Variants of a minibinder against Immunity protein 7

Target, Immunity protein 7: MLAELLTEIERQDEGDGREPLVSLELFFEDNDDHGSIGGNLSEHPGVPAFYATLRRVRDRADVTDVLVGISVVPGGGEWPFSDRVQVVTSAPAGDVHAWVAELVPDSVAQKARAVTVWWG

Starting binder, 65 residues: MTDPEAKFTMSILYELMRYLYRELFKKRRAGLGSPEYPETRMLKEMLDAATAGYRFLFDFQVRNA

Predicted complex (target, then binder):
Amino acid sequence: MLAELLTEIERQDEGDGREPLVSLELFFEDNDDHGSIGGNLSEHPGVPAFYATLRRVRDRADVTDVLVGISVVPGGGEWPFSDRVQVVTSAPAGDVHAWVAELVPDSVAQKARAVTVWWG
Amino acid sequence: MTDPEAKFTMSILYELMRYLYRELFKKRRAGLGSPEYPETRMLKEMLDAATAGYRFLFDFQVRNA
């Protein structure tokens, strides 16, 4: 769904200029670019593993949403890159870290009303 | 090339990619986003090259992991 992903990124870029936050479906459906997230990992689990784990986190009763931050849009029909995910939850960062531990994040920290999971 | 050297190069390329993308964002907000503008075209070409390099090194890492 690259076209839909790019359209949503462009819509958000016309807004307040903050880095776009997109749904799991927009970033992950049809994404076969395994370096688009977690590219720094020595043992990369693959994009399907990211999608499955993050969907499980989103399915939790104490999680409102899980959003993918877009860091680079290279253009030319290539998939955007992400280096962070926001977990919208009241749960503490330590719990979120445990939920995503298999993705080996470099940082998990609470910021405002969300917990940011970062690779990089 | 070793795994540590590739990861270091990838981290540098990723930061360059972020910088170039931010510069392109500034051009678009200023109404200069079209590739008809030489500076915008140059930034796009540099970003294309940096992302191609990043993806090449990522594929190298996967093959040697």

Every structure and every effect on binding described here is computed rather than measured.

According to the prediction, the Q61R mutant binds the target far better than the starting design. Q61, in the binder's second helix, makes no lasting contact, whereas arginine hydrogen-bonds to the backbone of target loop residue N40. Its greater length probably brings a hydrogen-bond donor within reach of the loop. Binder Y14 also gains a hydrogen bond to target D83. This mutant becomes the running best.

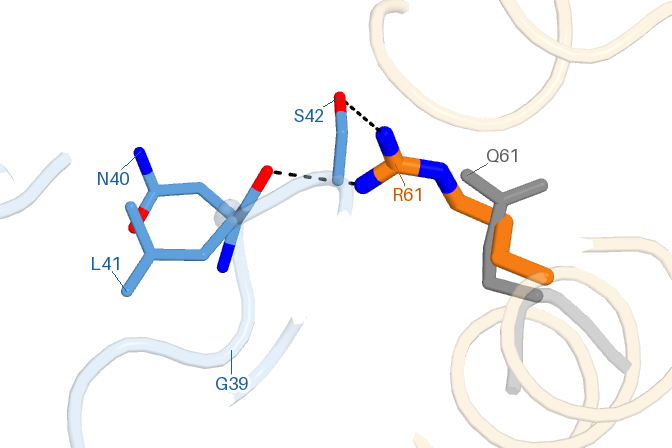
Binder edit Q61R, with the old side chain in gray, the new one in orange and target G39, N40, L41 and S42 in blue. Here and below, any dashes link polar atoms that lie close in one sampled model; the text follows the consensus of the predictions, so the two can differ.

With R55K, the binder is predicted to bind more readily than the running best. At this second-helix position, arginine and lysine both form salt bridges with target D33 and E78 and rest against target F81. A positive charge on a long aliphatic stem suits these surroundings, but the unchanged contacts do not explain the gain. The edit is carried forward.

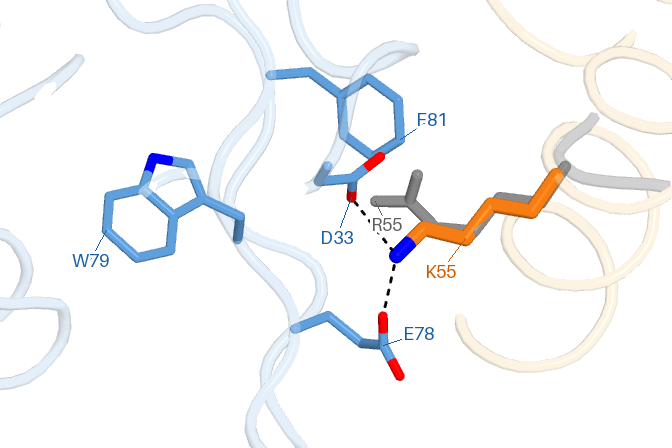
Binder edit R55K beside target D33, E78, W79 and F81.

If the binder is edited by R29M, it is expected to bind about as strongly. R29, in the first helix, only grazes target D13, G15 and G17, and methionine finds no stable partner. The arginine apparently contributes little in this design, and the running best is unchanged.

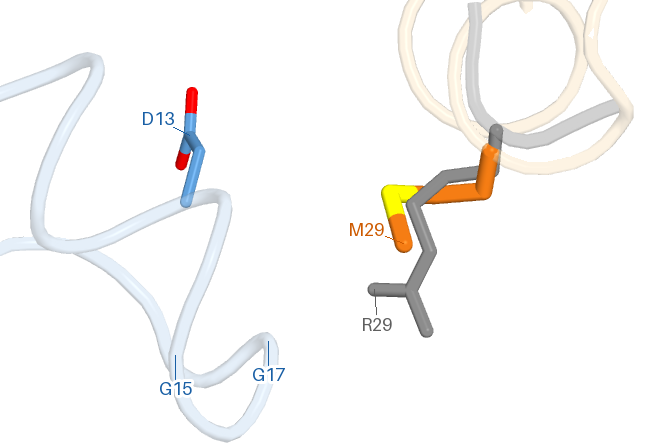
Binder edit R29M beside target D13, G15 and G17.

Set against the running best, the V62Q mutant is predicted to bind more tightly. Valine at this second-helix site has no persistent contact, while glutamine hydrogen-bonds to the backbone of target L41, S42 and H44. Its amide can both donate and accept hydrogen bonds, which likely suits an exposed loop backbone. Binder R61 meanwhile trades a hydrogen bond with target S42 for packing against it. The edit is kept.

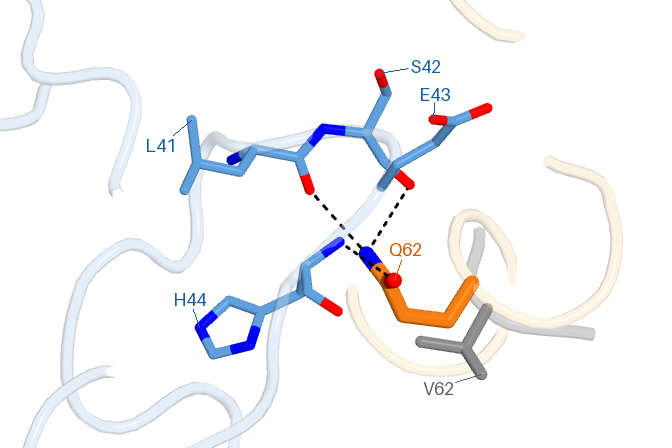
Binder edit V62Q beside target L41, S42, E43 and H44.

R18K leaves computed target engagement comparable to that of the running best. R18, in the first helix, lies against target V72 and near the like charge of target R84. Lysine keeps the V72 contact, touches target S71 and forms a salt bridge with target D83, but binder Y14 loses its hydrogen bonds to S71 and D83. The gains and losses may cancel, and R18 stays.

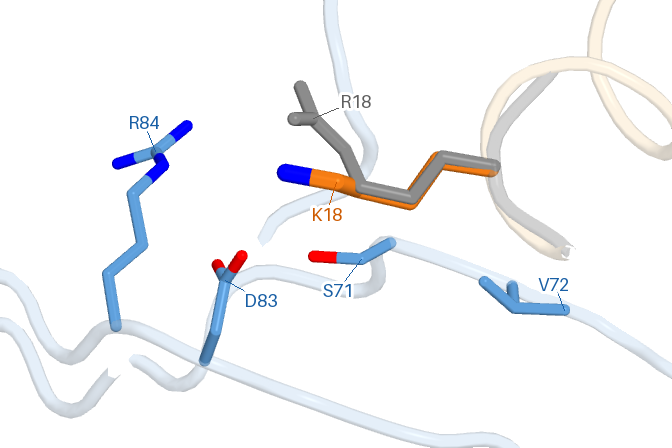
Binder edit R18K beside target S71, V72, D83 and R84.

The predicted effect of Q62L on binding is negative. The leucine side chain cannot make glutamine's hydrogen bonds to the backbone of target L41, S42 and H44, and merely brushes H44. Binder R61 returns from packing against target S42 to hydrogen bonding with it. As valine also fares worse than glutamine, the site appears to reward a polar group. Q62 is retained.

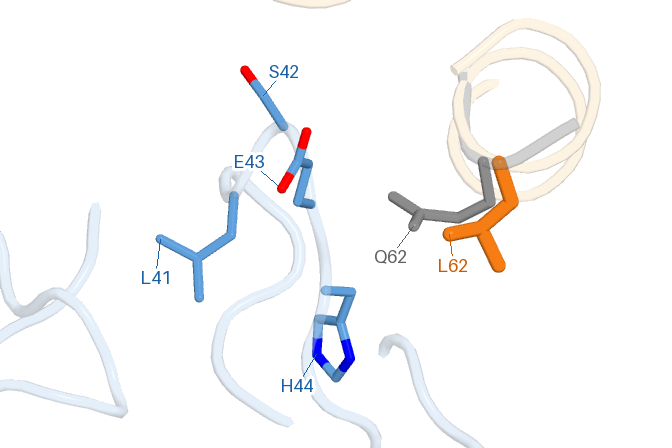
Binder edit Q62L beside target L41, S42, E43 and H44.

According to the prediction, the F58V mutant binds worse than the running best. F58, in the second helix, lies across target H34, G35, G39 and H44, where the glycines leave room for a flat ring to approach the backbone. Valine reaches the glycines but neither histidine, and binder Y14 loses its hydrogen bond to target D83. The smaller contact surface probably accounts for the decline, and the edit is dropped.

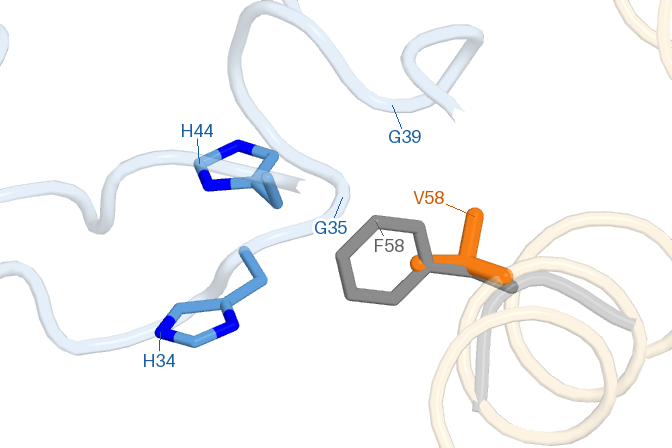
Binder edit F58V beside target H34, G35, G39 and H44.

Carrying R61H, the binder is predicted to bind far less readily. Histidine still rests against target S42 but lacks arginine's hydrogen bond to the target N40 backbone, and binder Q62 loses its bond to the S42 backbone. Like glutamine before it, histidine seems too short to reach N40. R61 remains.

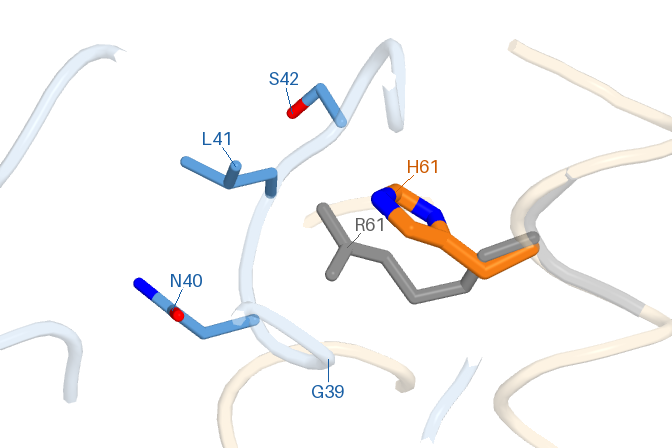
Binder edit R61H beside target G39, N40, L41 and S42.

If the binder receives F58S, it is expected to bind less strongly. Serine hydrogen-bonds to the backbone of target G39, and binder Y54 gains a contact with that glycine, but the ring's packing is gone. Contacts of binder R18 with target V72 and of binder T51 with target P74 also disappear. The new hydrogen bond appears to be a poor substitute for broad aromatic contact, and F58 is kept.

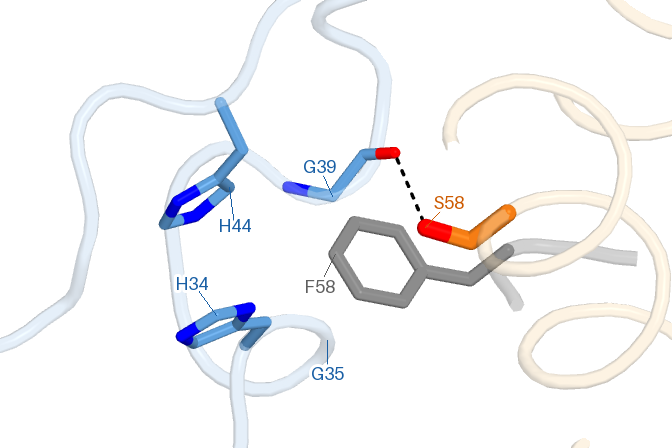
Binder edit F58S beside target H34, G35, G39 and H44.

Compared with the running best, the L47K mutant binds far more weakly in the prediction. L47, in the second helix, sits against target P74. Lysine preserves that contact and adds a hydrogen bond to the proline's backbone, yet binder T51 no longer touches P74. Farther away, binder Y14 loses its hydrogen bond to target D83, and binder R28 its salt bridge with target D13. A charge at this nonpolar site may disturb how both helices sit on the target. The edit is discarded.

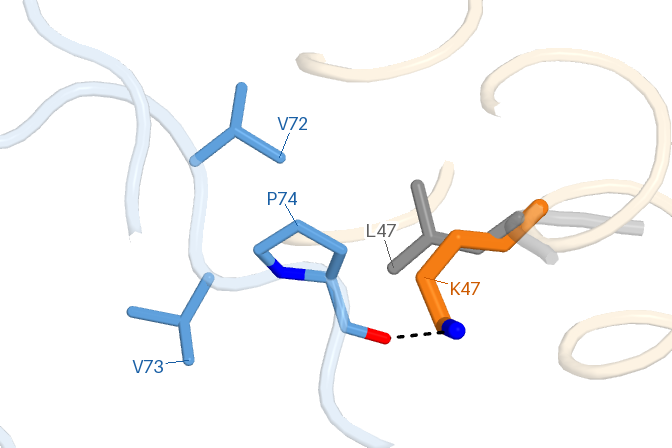
Binder edit L47K beside target V72, V73 and P74.

Y21T improves modelled target engagement relative to the running best. Y21, in the first helix, hydrogen-bonds to target D13 and leans on target V72 and V73. Threonine keeps the valine contacts and hydrogen-bonds to the V73 backbone instead. Binder Y14 gains packing against target S71 and V72, and its hydrogen bond to target D83 shifts to that residue's backbone. Binder R18 loses contact with V72, and binder R29 loses a hydrogen bond to the D13 backbone. The smaller side chain may let the helix settle more snugly against the loop carrying the valines. This mutant becomes the running best.

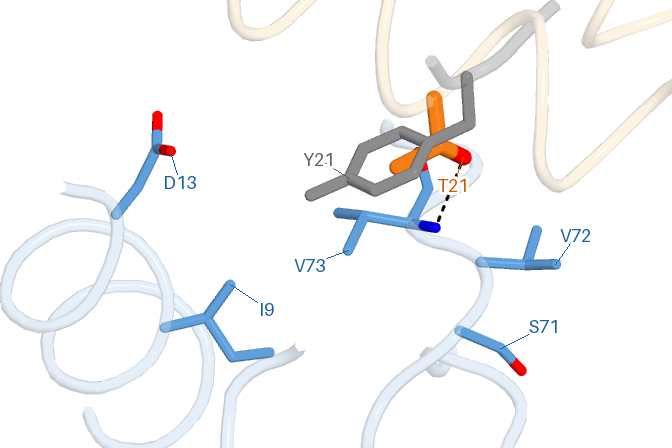
Binder edit Y21T beside target I9, D13, S71, V72 and V73.

The computed effect of F58D on binding is strongly negative. Aspartate hydrogen-bonds to target H34 but gives up the ring's packing across target H34, G35, G39 and H44. Other contacts rearrange: for example, binder R18 loses a salt bridge with target E19, while binder R28 gains one with target E14. The lost packing is probably compounded by the cost of partly burying a charge. F58 stays.

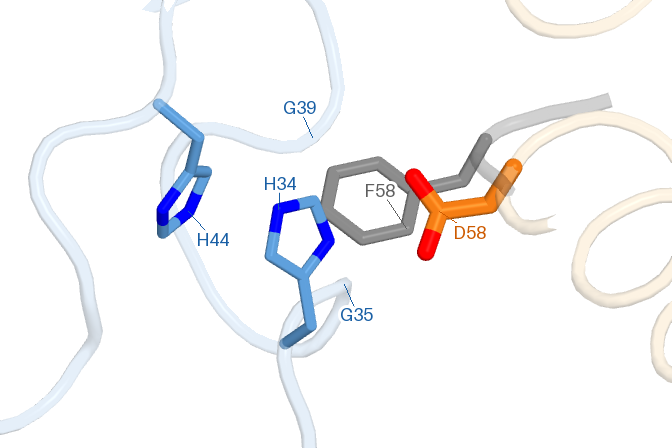
Binder edit F58D beside target H34, G35, G39 and H44.

According to the prediction, the D48Y mutant binds much as the running best does. D48, in the second helix, has only glancing contact with target P74, and tyrosine makes no sustained contact. The position seems to lie at the margin of the interface, and the edit is not adopted.

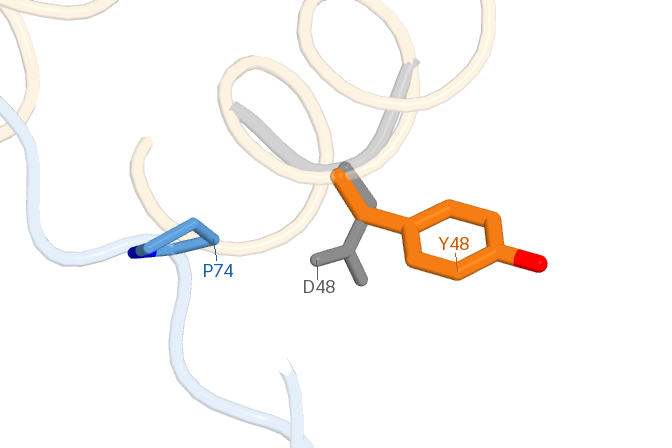
Binder edit D48Y beside target P74.

With R18K, now in a design containing T21, the binder is predicted to bind about as before. Arginine here forms salt bridges with target E19 and D83 while lying near target R84. Lysine keeps the D83 bridge, loses the E19 bridge and touches target S71. The new contact and less repulsion from R84 may offset the loss. The running best stands.

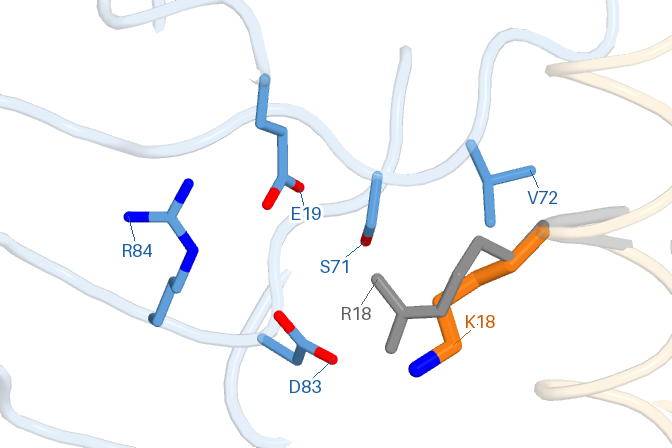
Binder edit R18K beside target E19, S71, V72, D83 and R84.

If the binder is edited by K55R, it is expected to bind about as strongly. The restored arginine keeps the salt bridges with target D33 and E78 but lacks lysine's contact with target F81. Lysine's earlier advantage does not recur, so it may depend on the rest of the design. K55 is retained.

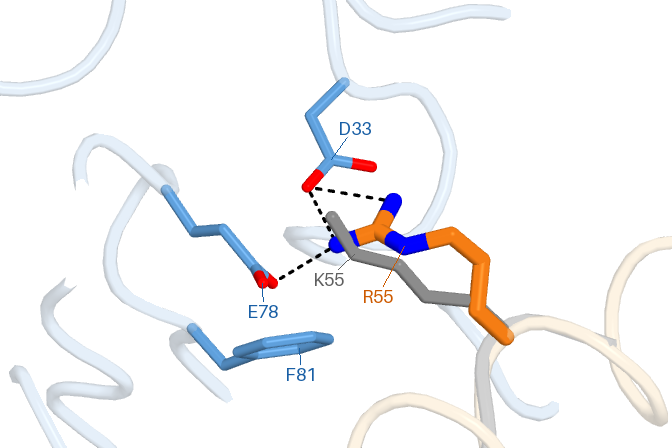
Binder edit K55R beside target D33, E78 and F81.

The R18V mutant and the running best are predicted to bind about equally. Valine rests against target S71 and forfeits the salt bridges with target E19 and D83, but also removes a positive charge near target R84. Binder R29 loses its contact with target G15. The similar results for arginine, lysine and valine suggest that charge here brings little net benefit. The edit is not kept.

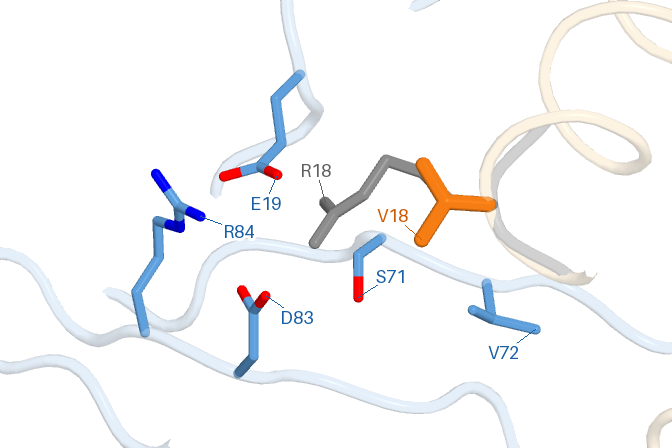
Binder edit R18V beside target E19, S71, V72, D83 and R84.

The best design overall carries Y21T, R55K, Q61R and V62Q. It is predicted to bind far better than the starting design, and its interface is modelled with confidence.

Final binder: MTDPEAKFTMSILYELMRYLTRELFKKRRAGLGSPEYPETRMLKEMLDAATAGYKFLFDFRQRNA

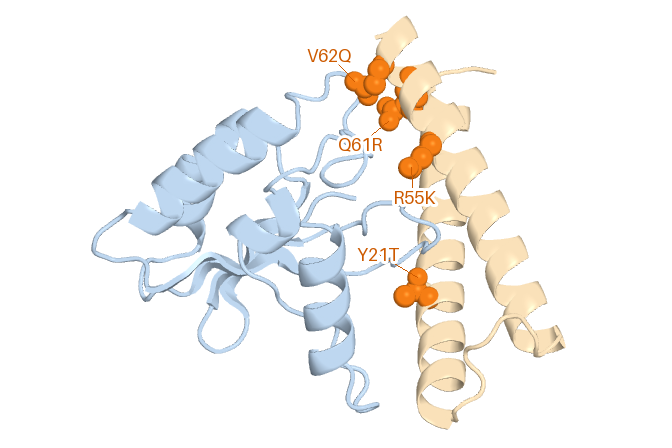
The whole final complex, with the target in pale blue, the binder in pale orange and the side chains that differ from the start as orange spheres.

Against this target, the predictions favor a second helix that hydrogen-bonds to the target backbone between N40 and H44, through a long donor such as arginine at binder position 61 and an amide such as glutamine at 62. They also favor phenylalanine at 58 over the target's glycines and histidines, and leucine at 47 against target P74. Binder position 55 pairs with target D33 and E78 through either positive residue tried, with lysine doing at least as well as arginine.

In the first helix, the predictions favor threonine over tyrosine at position 21, against target V72 and V73. Binder Y14 and M17, with Y54 from the second helix, cover target F81, while binder F25 and R28 meet target D13, although no edit tests these residues. Binder positions 18, 29 and 48 tolerate the replacements tried. The changes to avoid, by prediction, are a shorter side chain at 61, a nonpolar one at 62, a small or acidic one at 58 and lysine at 47, even where the replacement offers a new hydrogen bond.